# Side-chain replacements in a minibinder against a periplasmic binding fold protein

The target is a periplasmic binding fold domain-containing protein from Alphaproteobacteria.

Target sequence: MIGDAANGRVHGEGYRDHVVESRREIQMGVGATRVGAVRRVICASPDYLARRGVPRQPEDLSQHDGISFQGFATAPEWRYRRDGAAFTIEPRPKFAVNTTEAAIQAAIAGIGIIRVLSYQISDQLRSGALDELLTDFAPEPLPVNVIHGPADPLPLKVRCFLDWIVLSLRAQMAY

Starting minibinder sequence: MKLRILSVEETDQDFYRVTFEAEDGEKLIANWPANPELLSKLQNADYLIIYSDGGHVSDEFVKN

Here is the predicted structure of the unmutated complex.
């Protein structure tokens, strides 16, 4: 039986790590290696922005249309940071999707604003099909961690896995 | 190296949790940022094989 919560290293390690805790038993002596981080972004198509205007601050989102995700037990909030404070504001729900690809296509079609991981729209940002919004208010990137057994030096199998995951994540998140 | 794919859990929009088991029984767990292509490979395979040769790393997903 595996999958118990991983807060054996105490609470307060900064972020909430989806891997480490919520769900499985705490083990003495586990190790964790940070292998990267991801950035959340909000974006919309130029056609949408031409029609509805460009939000200049998070509070402007109350007058904008949002594309929301459904079917998840926990939906990440639309988080922002201003003057050292974190807060959340979401656009009005207008269209609901179950996949990131559907969200991206709806945003390209001008239906509304989406919140996704930046590497998921690299092509669209590069081509200009989508414009990133509210960049001055972006929250801290989210860490990506690997949980493994403690050791010094790390066993070959763990080092091999870490090498693979770091290379895979770099290719995936090429920003 | 050969890893058994024990579980892939889609817990939210941005991440899924992947649990692997090494041949000696050790669990390796990662909170993987969403990647539909990789998710499909993980869900349709029993094992991940990682090859490491002179600083080059490659992989193979195997269904038994």
């Amino acid at each position: 039986m595996i999958g118990d919560a991983a807060n054996g290293r105490v609470h307060g390690e900064g972020y909430r790590d989806h891997v480490v805790e919520s769900r499985r038993e705490i083990q003495m002596g586990v190790g964790a290696t940070r292998v990267g981080a991801v950035r959340r972004v909000i974006c919309a198509s130029p056609d949408y922005l031409a029609r509805r205007g460009v939000p200049r601050q998070p509070e402007d989102l109350s007058q904008h249309d949002g594309i929301s995700f459904q079917g998840f037990a926990t939906a990440p909030e639309w988080r922002y940071r201003r003057d050292g404070a974190a807060f959340t504001i979401e656009p009005r729900p207008k269209f609901a999707v179950n996949t990131t690809e559907a969200a991206i296509q709806a945003a390209i079609a001008g239906i509304g604003i989406i919140r996704v991981l930046s590497y998921q729209i690299s092509d669209q940002l590069r081509s200009g099909a989508l414009d990133e919004l509210l960049t001055d208010f972006a929250p801290e990137p989210l860490p990506v961690n690997v949980i493994h057994g403690p050791a010094d030096p790390l066993p070959l199998k763990v080092r091999c896995f870490l090498d693979w995951i770091v290379l895979s994540l770099r290719a995936q998140m090429a920003y | 190296m050969k890893l058994r794919i024990l579980s892939v859990e889609e817990t939210d929009q941005d991440f899924y949790r992947v649990t692997f088991e090494a041949e000696d029984g050790e669990k390796l767990i990662a909170n993987w940022p969403a990647n539909p292509e990789l998710l499909s490979k993980l869900q349709n395979a029993d094992y991940l094989i990682i090859y490491s040769d002179g600083g080059h790393v490659s992989d193979e997903f195997v269904k038994n």

All structures, and all gains, losses and neutral effects described here, are computational estimates rather than measurements.

(1) With the starting design as the baseline, the replacement D14I is predicted to be strongly deleterious. Asp14, in a binder loop, forms salt bridges with target Arg40 and Arg115 and rests against Leu117. Isoleucine keeps the leucine contact but has no charge to offer the arginines. The binder shifts, and its Asp12 and Gln13 leave target Pro76, suggesting that the carboxylate helps hold the whole loop in place.

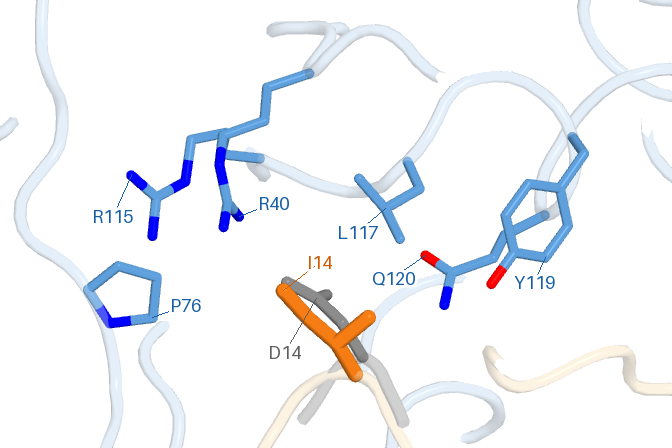
D14I is shown near target Arg40, Arg115 and Leu117, with the old side chain in gray, the new one in orange and target residues in blue. Each close-up shows one of several predicted models, with close polar atoms joined by dashes; only those that persist from model to model count as bonds in the text.

(2) The mutant combining F15S and I29M is predicted to be strongly deleterious. On the binder's second strand, Phe15 lies against target His18 and Leu142, whereas the small serine finds no stable partner. On the third strand, Met29 preserves the backbone hydrogen bond to target Ile147 and adds packing against it. The pose nevertheless moves. Loss of the ring is a plausible cause, although the replacements are not separated.

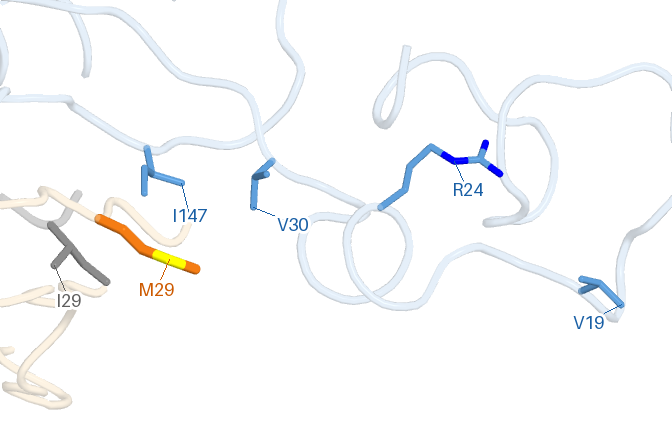
I29M is shown with target Ile147, Val19 and Val30.

(3) Together, L48T and I50V are predicted to be deleterious. Both positions lie on the binder's fourth strand, facing a target helix. Thr48 still touches target Trp164, as leucine did, but Val50 reaches only this tryptophan, giving up the contacts of isoleucine with Cys160 and Phe161. The smaller side chains probably cover this hydrophobic surface less completely.

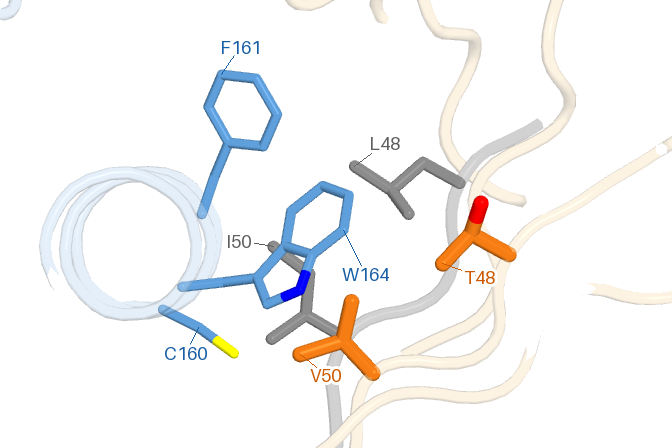
L48T and I50V are shown against target Cys160, Phe161 and Trp164.

(4) A deleterious effect is predicted for Q13L with F61Y. The binder's loop residue Gln13 contacts target Phe69, Phe72 and Pro76 while hydrogen bonding to the side chain and backbone of Arg115. Leucine retains Phe69 and Pro76 but loses Phe72 and the hydrogen bonds. Binder residue 61 only grazes target Trp164 with either ring, so position 13 is the likelier source of the loss.

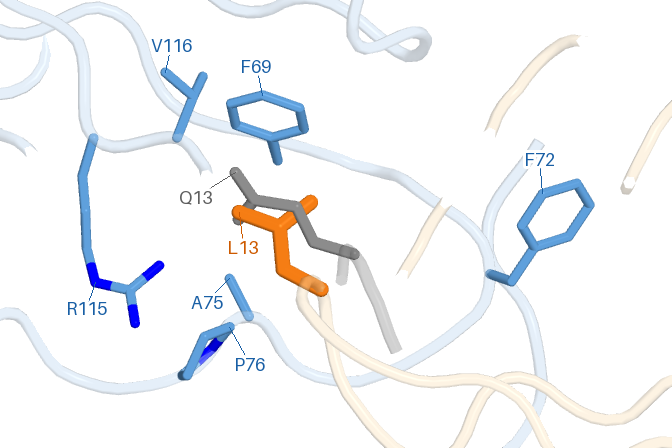
Q13L is shown among target Phe69, Phe72, Pro76 and Arg115.

(5) The mutant carrying P33E and A34Q is predicted to be strongly deleterious. In the baseline, Pro33 ends the binder's third strand and nestles among target Val38, Tyr119, Val144 and Leu169, while its backbone and that of Ala34 hydrogen bond to target Tyr119 and Gln172. The mutant cannot be placed reliably, so its contacts are unknown. Burying a glutamate in this largely nonpolar pocket would be costly, but Gln34 may also contribute.

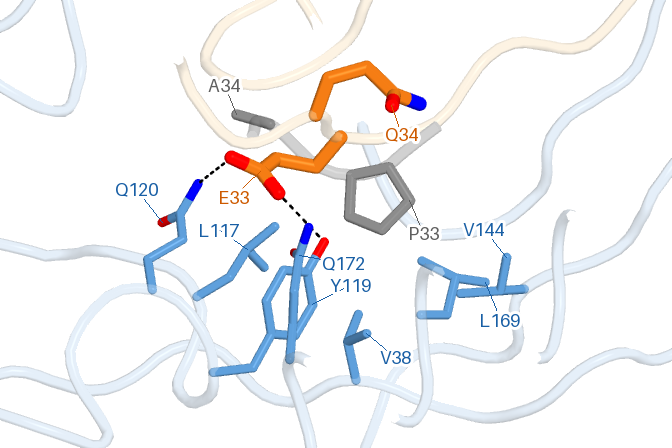
P33E and A34Q are shown near target Val38, Tyr119, Val144, Leu169 and Gln172.

(6) P33S is predicted to be deleterious. Serine maintains the backbone hydrogen bonds to target Tyr119 and Gln172 and still touches the tyrosine, but no longer reaches Val38, Val144 or Leu169. Binder Asp14 also loses its salt bridges, with neighboring Asp12 taking over target Arg40. Backbone bonding thus appears insufficient without the nonpolar bulk, and perhaps the rigidity, of the proline ring.

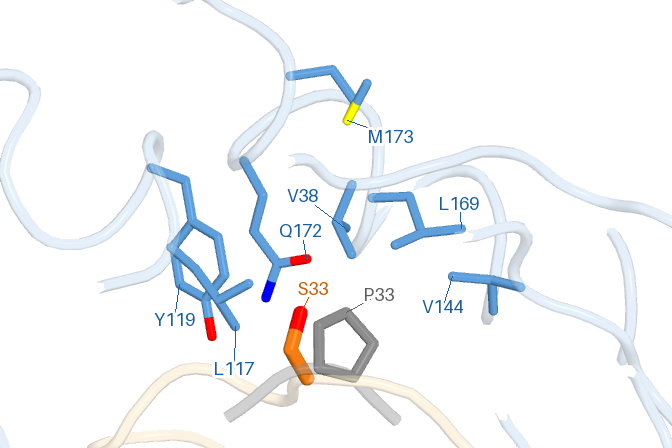
P33S is shown with target Val38, Tyr119, Val144, Leu169 and Gln172.

(7) For A30K, the predicted effect is deleterious. Ala30, on the binder's third strand, makes only marginal contact with target Asn145, Val146 and Ile165. Lysine reaches Ile165, but the binder moves, its Ile29 loses the backbone bond to target Ile147, and its Pro33 leaves target Val38. A long, charged side chain seems difficult to accommodate so close to the paired strands.

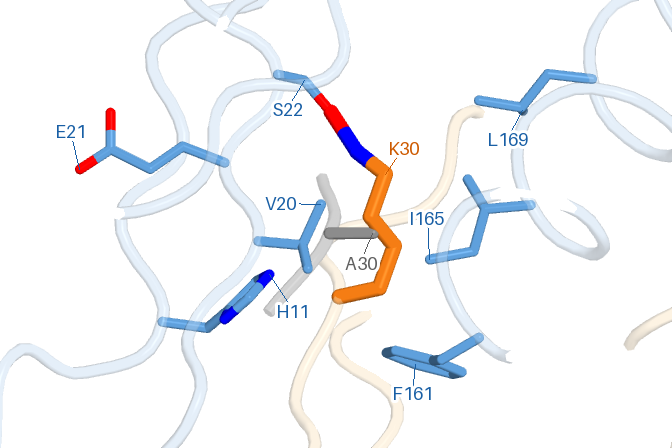
A30K is shown near target Phe161, Ile165 and Leu169.

(8) F15R is predicted to be strongly deleterious. Arginine abandons the contacts of phenylalanine with target His18 and Leu142 and instead hydrogen bonds to the backbone of target Val20. In the altered pose, binder Ile29 pairs with target Arg16, and binder Gln13 leaves target Phe72 and Pro76. A flexible cation appears to be a poor substitute for the hydrophobic ring.

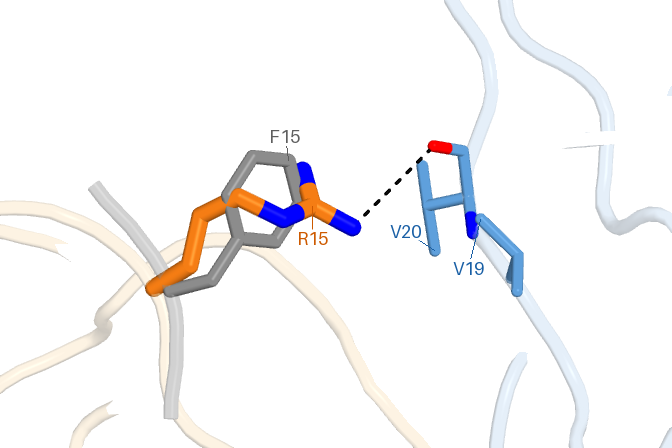
F15R is shown with target Val19 and Val20, the old binder being superimposed on the new pose.

(9) The replacement F15H is likewise predicted to be strongly deleterious. Histidine keeps the contact with target His18 but loses Leu142. The pose again changes, and the salt bridge from binder Asp14 to target Arg115 breaks. Aromaticity alone therefore seems inadequate, perhaps because the smaller, more polar imidazole is less suited to packing against leucine.

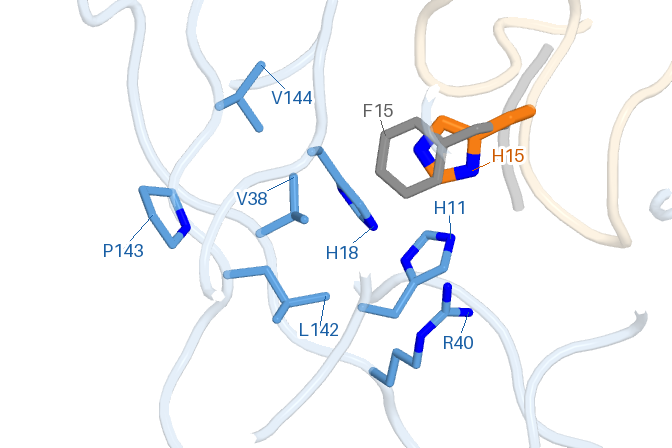
F15H is shown among target His18, Val38 and Leu142.

(10) The pair F15Y and L28I has a strongly deleterious predicted effect. Tyr15 retains target Leu142 but not His18, while Ile28, on the binder's third strand, retains target Phe161 but not His148. The binder is displaced, and its Gln13 loses the bond to the backbone of target Arg115. The added hydroxyl, the altered branching or both could be responsible.

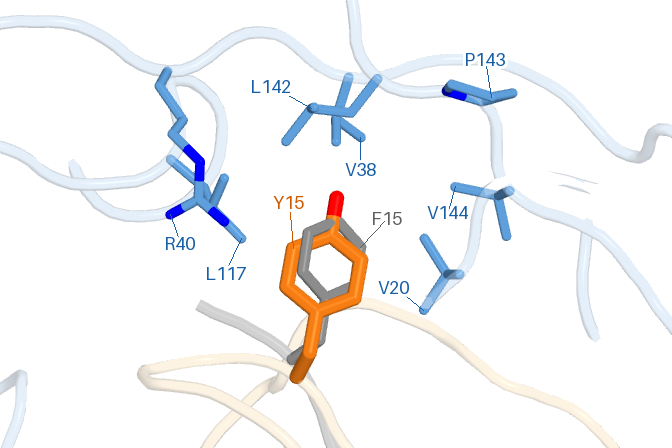
F15Y is shown among target Val38, Leu117 and Leu142.

(11) The combination of A34H and S52H is predicted to be beneficial. In the binder loop, His34 keeps the backbone hydrogen bond to target Tyr119, though the one to Gln172 is absent in this model. On the fourth strand, Ser52 scarcely reaches target Cys160, whereas His52 packs against Cys160 and Asp163 and hydrogen bonds to the aspartate. This longer polar side chain is a plausible source of the gain, but neither replacement is tested alone. Both are carried into the new baseline.

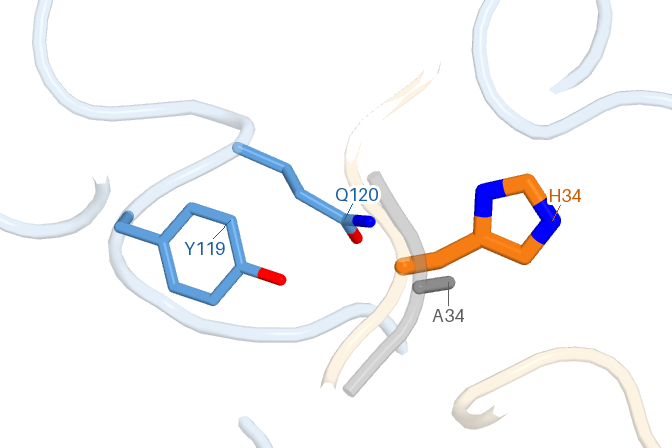
A34H is shown beside target Tyr119 and Gln120.

(12) D14Q with N31D is predicted to be strongly deleterious relative to this baseline. The neutral Gln14 exchanges the salt bridges to target Arg40 and Arg115 for a hydrogen bond to Thr100. On the binder's third strand, Asn31 had hydrogen bonded to the backbone of target Asn145, but in the shifted pose Asp31 merely brushes target Arg9. The result agrees with a need for negative charge at position 14, although disrupted strand pairing could also explain it.

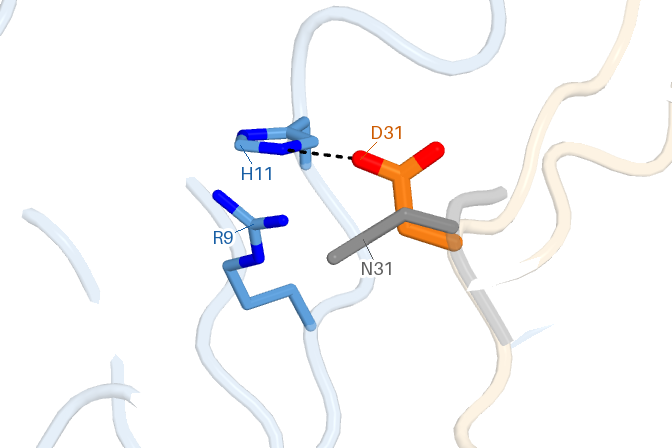
N31D is shown near target Arg9 and His11, with the old binder superimposed on the new pose.

(13) The prediction for L28A is deleterious. Leucine spans target His148 and Phe161, bridging a strand and a helix, while alanine touches only the phenylalanine. Nearby, binder Ala22 and Asp24 stop packing against target Lys157, and binder Glu26 loses its bond to the backbone of target Gly149. The reach of leucine probably helps seat this entire edge of the binder.

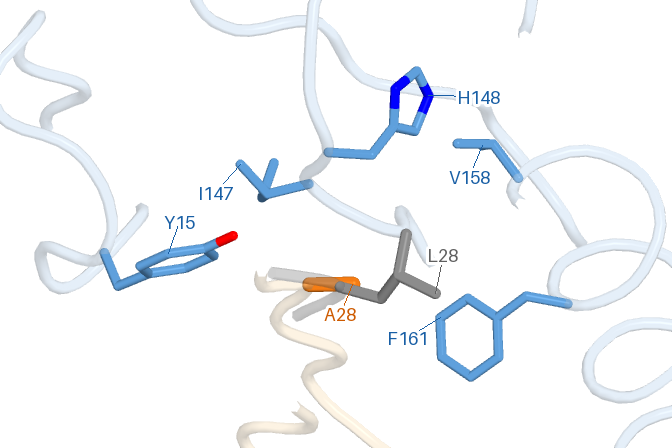
L28A is shown with target His148, Val158 and Phe161.

(14) D14I, now introduced into the histidine-bearing baseline, is again predicted to be strongly deleterious. This time isoleucine makes no persistent target contact, losing Leu117 as well as the salt bridges. The pose shifts, and binder Gln13 no longer hydrogen bonds to target Arg115. The apparent need for the carboxylate therefore holds in both backgrounds.

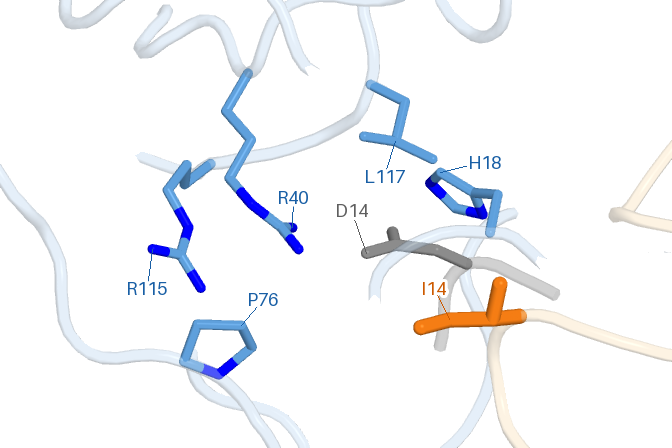
D14I is shown near target Arg40, Arg115 and Leu117.

(15) A beneficial effect is predicted for A30V. Where alanine only skims the surface, valine packs against target Val146 and Ile165, with no accompanying loss of contacts. Short, nonpolar and well suited to a strand, it appears to fill a small gap that lysine could not occupy without moving the binder. Val30 joins His34 and His52 in the baseline.

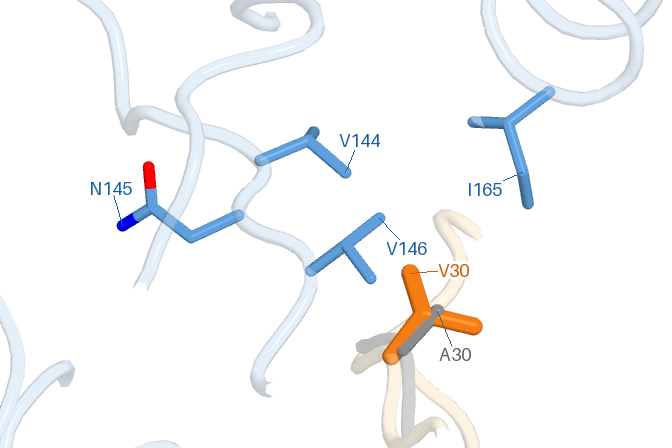
A30V is shown against target Val146 and Ile165.

(16) The mutant with Q13M and I50V is predicted to be deleterious. Met13 packs against target Phe69, Phe72, Pro76 and Arg115, a wider surface than glutamine covers in this baseline, but lacks the hydrogen bond to the Arg115 backbone. Val50 keeps target Trp164 and again loses Phe161. Each change echoes an earlier unfavorable mutant, yet neither position is varied alone, so their shares remain uncertain.

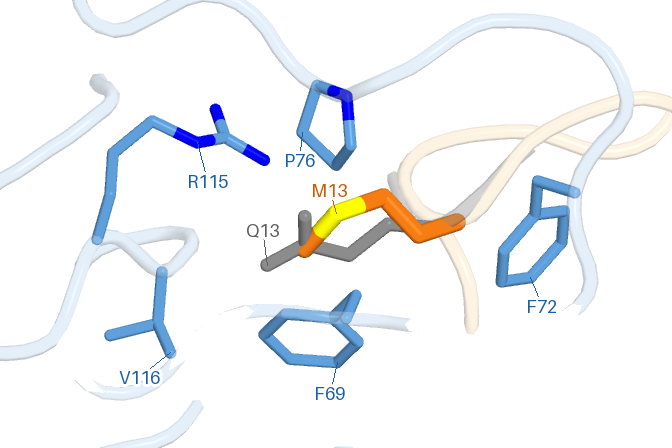
Q13M is shown among target Phe69, Phe72, Pro76 and Arg115.

(17) R17L together with D59Q is predicted to be neutral. Position 17, on the binder's second strand, has no lasting target contact as arginine or leucine. On the fifth strand, Gln59 both packs against and hydrogen bonds to target Trp164, as aspartate does. An acceptor for the indole NH seems sufficient here, with or without a charge. The baseline is unchanged.

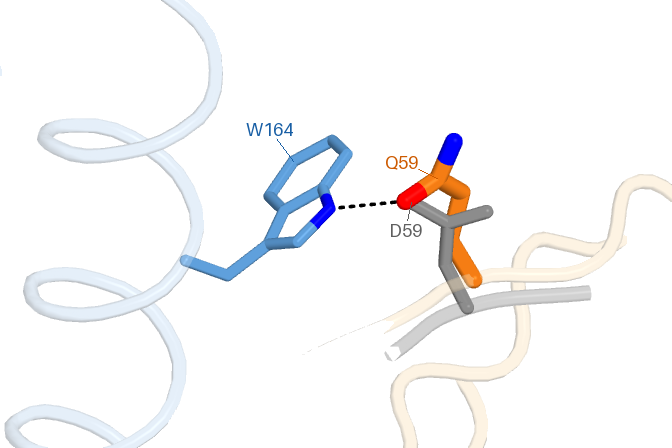
D59Q is shown beside target Trp164.

The best design carries A30V, A34H and S52H. Its predicted improvement over the starting design is large, and its interface is modelled with confidence.

Final minibinder sequence: MKLRILSVEETDQDFYRVTFEAEDGEKLIVNWPHNPELLSKLQNADYLIIYHDGGHVSDEFVKN

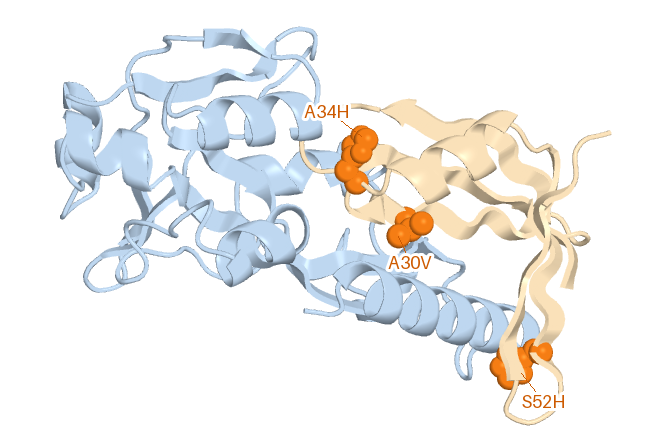
The final complex is shown with the target in pale blue, the binder in pale orange and the side chains that differ from the start as orange spheres.

The predictions favor a binder that pairs its backbone with target Ile147 and sets closely fitting hydrophobic side chains around that strand. Binder Leu28 should span target His148 and Phe161, a compact valine at position 30 should meet Val146 and Ile165, and Pro33 should fill the pocket of Val38, Tyr119, Val144 and Leu169. Along the target helix bearing Phe161 and Trp164, the favored designs keep binder Leu48 and Ile50, as well as Trp32, which is never varied. Histidine at position 52, bonding to target Asp163, is favored in combination with His34, and position 59 appears to accept either an acid or an amide.

Around the binder's loop at positions 12 to 14, the predictions favor aspartate at 14 to pair with target Arg115, followed by phenylalanine at 15 against target Leu142. With less certainty, they favor glutamine at 13, which combines packing with hydrogen bonding. The changes to avoid are removing the charge at 14, making 15 more polar, placing a long charged residue at 30, shortening 28 and putting a polar residue in the pocket occupied by Pro33.